User: What surface does this 90-residue minibinder cover on its target, an HPr family phosphocarrier protein from an Oscillospiraceae bacterium?

Target: MSVNGNFVYEIEIDTMQDAKELVGIATKLKGKIVLKSGTKFSVNAKSLLGVMLAKKLNWADLKIVMEQDHYHEFEKYIKN

Starting binder: SFVPSAKIRRGIRRFRRALLEPDPSEEELEAAQKSVRELDDEILREYGLDPEAASPAERFRAQEGMLARFGLTGRSLDELDEARERLRRQ

Modelled complex:
């Protein structure tokens, strides 16, 4: 689903290893990719250290927001 | 191989402490996020990479490599978290 020209999906990350693997996928893809929780928390999905902190904080209602639709690359993390 | 600089060792200790803190405040989180950016750039410099020019993939590999040298892999952190949960129940 596109919001403000971005593609947004609800995701779940269970472990720190999952978080690391997600970043590894993101760094190989074109376009801006951001993880968001609510209205005030945002982190670059291509930042390993940043995403690890976000995982530690167990952000609720986590979303992945992408300028290009990389749904299939992140499918295992997407809820539903 | 080589021993990371004192600046890197200090930054890694701070990052590790932030990851292991059970219930950090919003102020601690903001401080940790700022510290992470400084550490991220220092890790790149340690590997001879320019923080303003490095690709996301180069940055990821540098961070991953440095964290692994300090035992801060995803798997290791998950195992530590599980161990702490078991002790907490005692």
């Amino acid at each position: 689903m596109s919001v403000n020209g971005n593609f947004v999906y609800e995701i779940e990350i269970d472990t720190m290893q999952d978080a690391k693997e997600l970043v590894g996928i993101a760094t190989k893809l074109k376009g801006k990719i951001v993880l968001k929780s609510g209205t005030k928390f945002s982190v670059n999905a291509k930042s390993l250290l940043g995403v690890m902190l976000a995982k530690k904080l167990n952000w609720a209602d986590l979303k992945i927001v992408m300028e290009q639709d990389h749904y299939h690359e992140f499918e295992k993390y997407i809820k539903n | 191989s080589f021993v990371p600089s004192a600046k890197i060792r200090r930054g890694i200790r701070r990052f590790r402490r932030a990851l292991l803190e059970p219930d950090p405040s919003e102020e601690e989180l903001e401080a940790a996020q700022k510290s992470v950016r400084e550490l991220d750039d220092e890790i790149l410099r340690e590997y001879g990479l320019d923080p303003e020019a490095a690709s996301p993939a180069e940055r990821f590999r540098a961070q991953e490599g440095m964290l692994a040298r300090f035992g801060l892999t995803g798997r290791s952190l998950d195992e530590l978290d599980e161990a702490r949960e078991r002790l907490r129940r005692q």

Advisor: It covers two helical stretches of the target and their adjoining loops. One runs from T15 to T27. The other presents hydrophobic L48, L49, M52, L53 and L57, bordered by K46, S47 and K56. All structures and binding outcomes here are computed, not measured.

User: What does the binder mutation D78T do to binding?

Advisor: Predicted binding becomes far weaker. In binder helix 4, D78 rests against target T15 and M16 and hydrogen bonds to the backbone of M16 and Q17. Threonine holds none of these contacts, and packing shifts elsewhere.

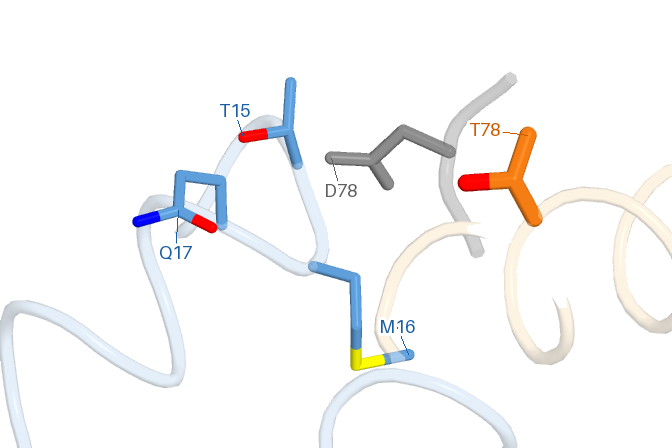
D78T beside target T15, M16 and Q17, with the old side chain gray, the new one orange and target residues blue. Only one of the repeated predictions is pictured each time, with dashes for its possible hydrogen bonds; the discussion ignores those that don't recur across predictions.

User: Would one anticipate weaker binding from D78S than from the current lead?

Advisor: Yes, weaker binding is predicted. Serine keeps the backbone hydrogen bonds but loses the packing against target T15 and M16. Aspartate's negative charge may also better suit the exposed amides at the start of this target helix.

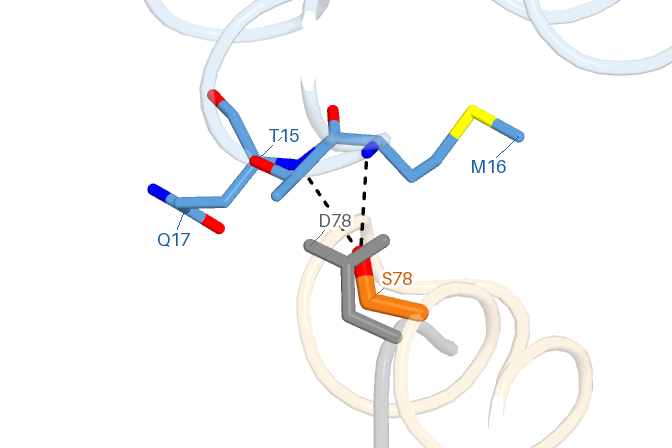
D78S with target T15, M16 and Q17.

User: Evaluate L77R: better, worse or equivalent?

Advisor: A far worse binder, as modelled. L77 in helix 4 lies against target M16, whereas arginine finds no stable partner, and the salt bridge from binder E64 to target K20 also disappears. A charge probably fits poorly beside the nonpolar methionine.

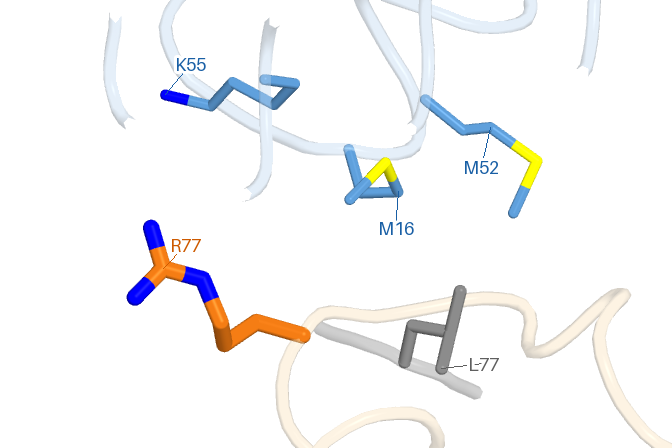
L77R with target M16, M52 and K55.

User: If I drop L67W, am I missing a better binder?

Advisor: No, predicted binding falls sharply. Like leucine, tryptophan reaches target L48, L49 and M52 from helix 3, but binder F15 loses M52 and binder F60 loses L48. The large ring may crowd its neighbours aside.

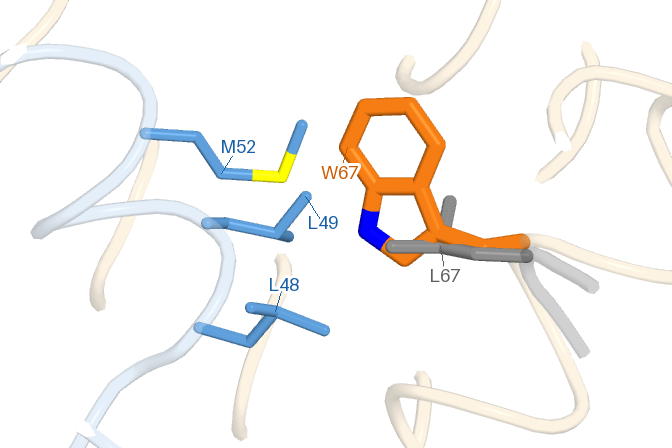
L67W with target L48, L49 and M52.

User: Would R75L bind less well than the current lead?

Advisor: No, it is expected to bind about as well. This helix 4 position trades a backbone hydrogen bond to target Q17 for packing against the same residue, apparently an even exchange.

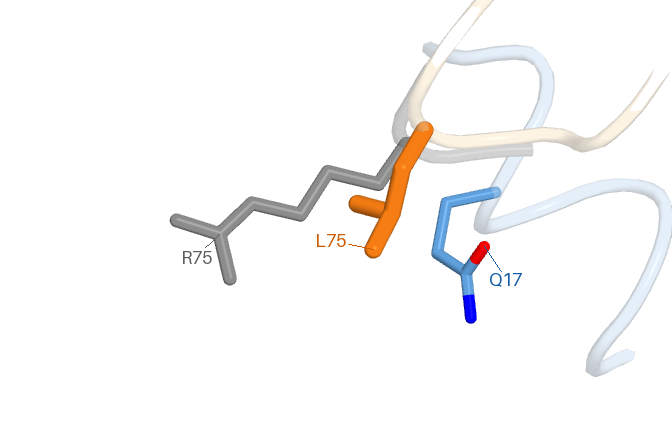
R75L with target Q17.

User: What consequence does A57T have?

Advisor: Essentially none for predicted binding. Alanine and threonine alike only graze target T27 from helix 3.

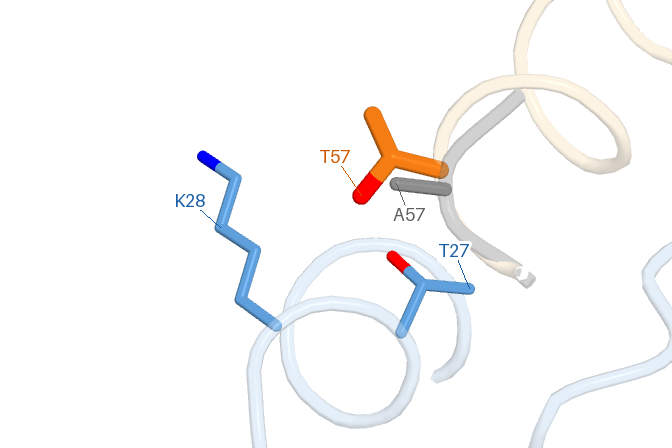
A57T with target T27 and K28.

User: Should I anticipate weaker binding from L20F?

Advisor: No, comparable binding is predicted. Either side chain in helix 1 merely brushes target K56. Neighbouring binder L19 loses its backbone hydrogen bond to K56, at no evident cost.

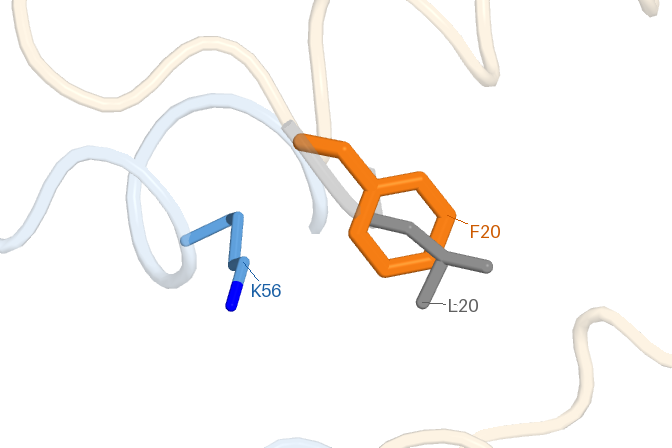
L20F with target K56.

User: How does L29I rate: better, worse or equivalent?

Advisor: It is a better binder by prediction, and becomes the current lead. Both side chains meet target L57 from helix 2, so the contacts do not explain the gain. Isoleucine's different branching may simply fit more snugly.

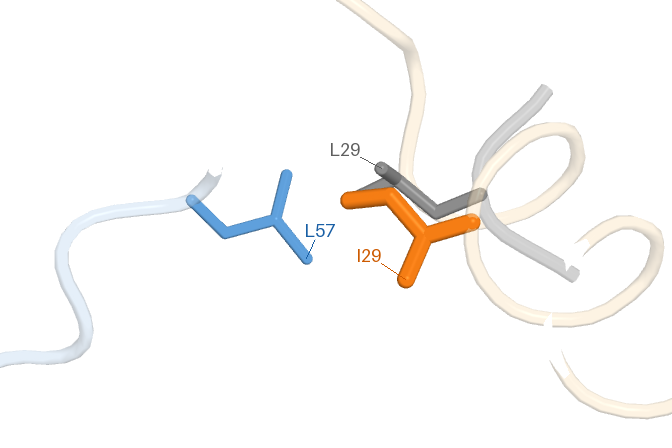
L29I with target L57.

User: I'm tempted to skip D78Q on this new lead. Would I miss an improvement?

Advisor: No, computed binding is far weaker. Glutamine loses aspartate's hold on target T15, M16 and Q17, and binder R75 loses its backbone hydrogen bond to Q17. The longer, neutral side chain presumably cannot reproduce aspartate's geometry.

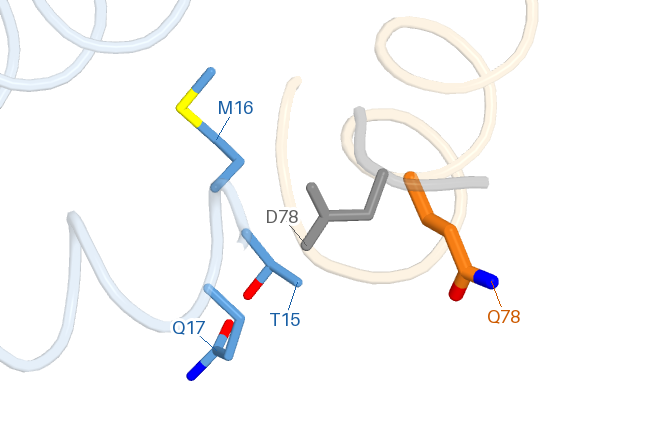
D78Q with target T15, M16 and Q17.

User: Would the Q63K mutant bind less well than the current lead?

Advisor: No, about as well in the predictions. Q63 in helix 3 touches target L48 and L49 and hydrogen bonds to their backbone, while lysine keeps only the L49 packing. Elsewhere, binder E26 loses its salt bridge to target K40, and binder Q33 gains contact with target L53, which may partly compensate.

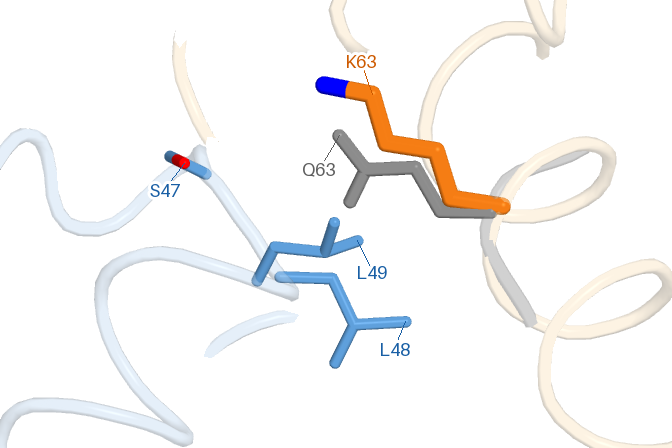
Q63K with target S47, L48 and L49.

User: How does P56E affect binding?

Advisor: Modelled binding is about unchanged. Proline in helix 3 sits against target T27 and K46; glutamate keeps T27 and forms a salt bridge with K46. Losses may offset this, including binder Q63's hydrogen bond to target L49 and binder F15's contact with target M52.

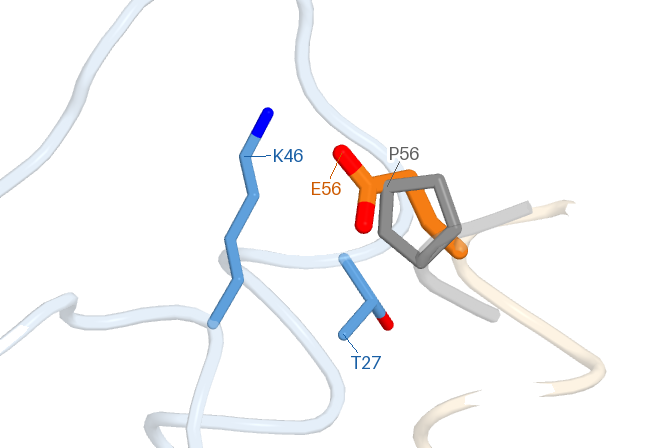
P56E with target T27 and K46.

User: Would one expect I43F to weaken binding?

Advisor: Yes, much weaker binding is expected. Isoleucine in helix 2 hardly reaches target L49, while phenylalanine presses against it. The salt bridge from binder E26 to target K40 goes, but Q63K tolerates that loss, so the ring's bulk is the likelier problem.

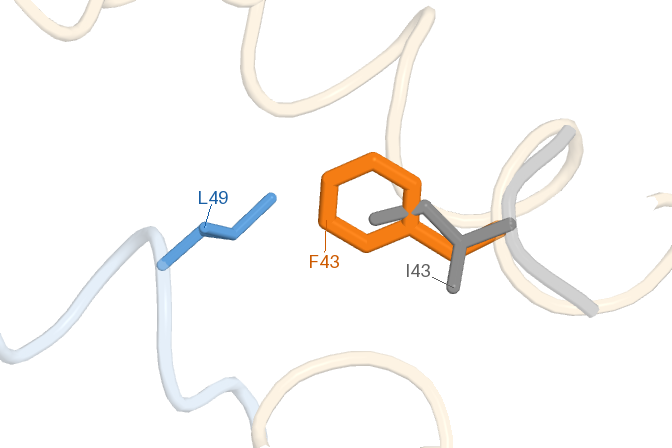
I43F with target L49.

User: Is I8V better, worse or equivalent?

Advisor: Equivalent, by prediction. Neither residue makes lasting contact with the target from helix 1. Binder E26 again parts from target K40 without apparent penalty.

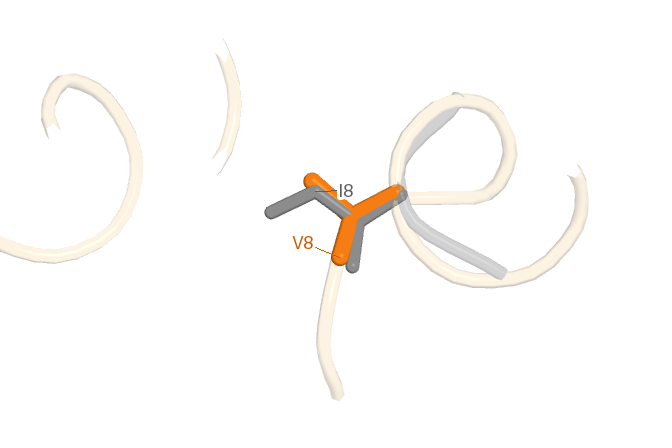
I8V, with no target residue near enough to draw.

User: Would leaving out L19A mean missing a better binder?

Advisor: No, predicted binding declines. In the current lead, L19 in helix 1 covers target M52, L53 and K56 and makes a backbone hydrogen bond to K56. Alanine retains only the K56 packing and is probably too small for this patch. Other contacts rearrange, including a new salt bridge from binder D81 to K56, without making up the loss.

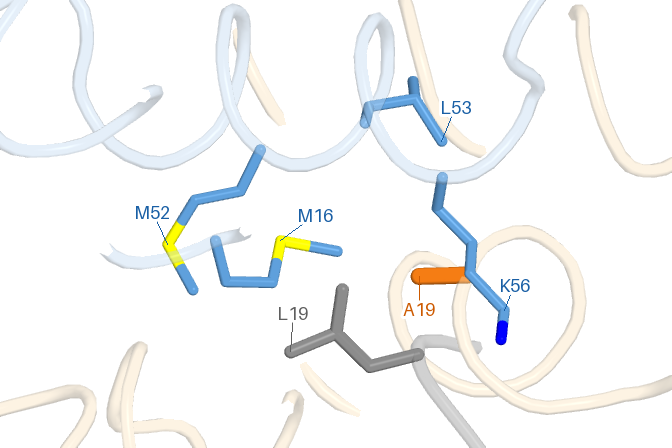
L19A with target M16, M52, L53 and K56.

User: Would D40E bind less well than the current lead?

Advisor: No, it is predicted to bind better, and joins L29I in the current lead. Aspartate in helix 2 only skims target L49. Glutamate settles against it and hydrogen bonds to target S47, plausibly because the extra methylene supplies the reach. The gain comes despite losing the salt bridge from binder E26 to target K40.

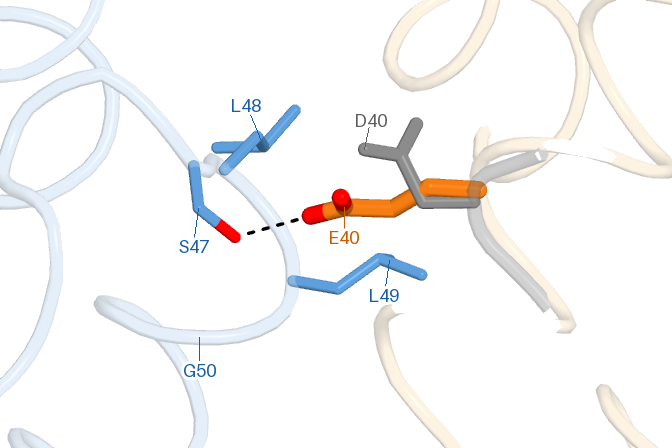
D40E with target S47, L48, L49 and G50.

User: What happens to binding with E64I?

Advisor: It stays about the same in the model. E64 in helix 3 lies along target K20 and forms a salt bridge with it. Isoleucine gives up the charge pair but touches both K20 and L48, and binder L19 and I29 gain contacts around target L53. The added packing may balance the loss.

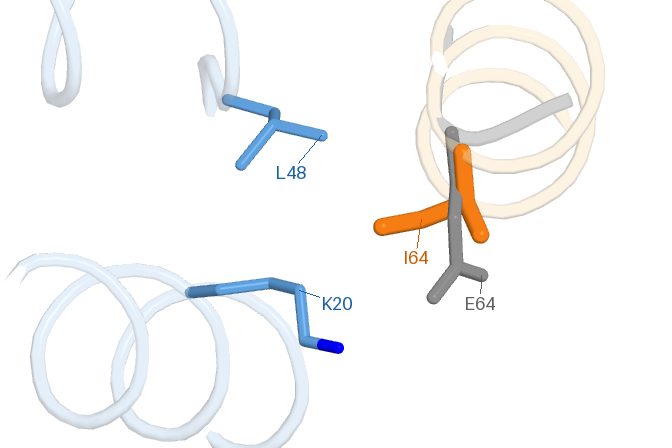
E64I with target K20 and L48.

User: Would you anticipate weaker binding from S76G?

Advisor: No, the prediction is for similar binding. Neither serine nor glycine steadily engages the target from this spot in helix 4.

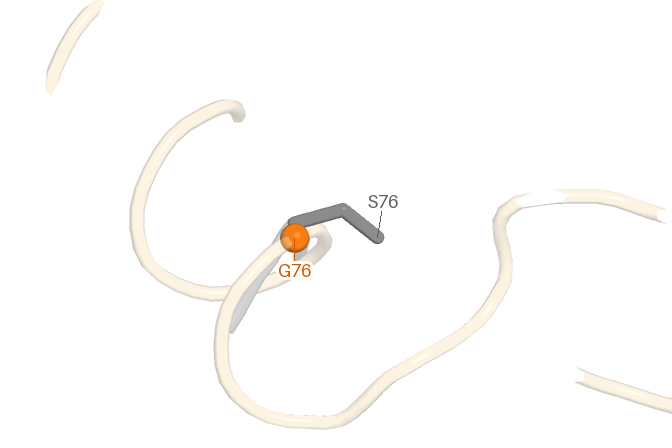
S76G, with no target residue close enough to show.

User: Which design comes out best overall?

Advisor: The L29I/D40E mutant, which has a confidently modelled interface and is predicted to bind far better than the start. No other mutation is carried forward.

Final binder: SFVPSAKIRRGIRRFRRALLEPDPSEEEIEAAQKSVRELEDEILREYGLDPEAASPAERFRAQEGMLARFGLTGRSLDELDEARERLRRQ

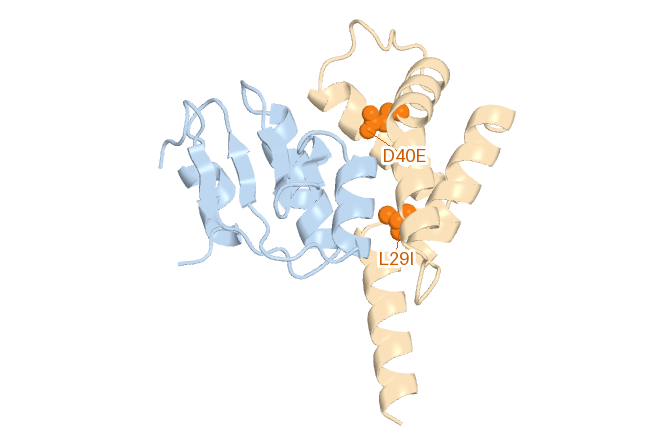
The final complex, with the target pale blue, the binder pale orange and the L29I/D40E side chains as orange spheres.

User: So what does this target want from a binder?

Advisor: The predictions favor closely fitted hydrophobic side chains over target L48, L49, M52, L53 and L57. On the binder, that means leucine at 19 and 67 and isoleucine at 29. Binder F15, V36 and L39 also cover this patch, and F60 spans from it to the other target helix, though no mutant tests them.

At the edges, they favor aspartate at binder position 78 for the backbone of target M16 and Q17, leucine at 77 against M16, and glutamate at 40 to reach target S47. Binder positions 56, 63, 64 and 75 accept the mutations tried despite touching the target, as do the more peripheral 8, 20, 57 and 76.

They argue against replacing binder D78 with threonine, serine or glutamine, putting arginine at 77, shrinking L19 to alanine, or placing bulky aromatics at 43 or 67. An added contact or salt bridge alone is no sign of better predicted binding.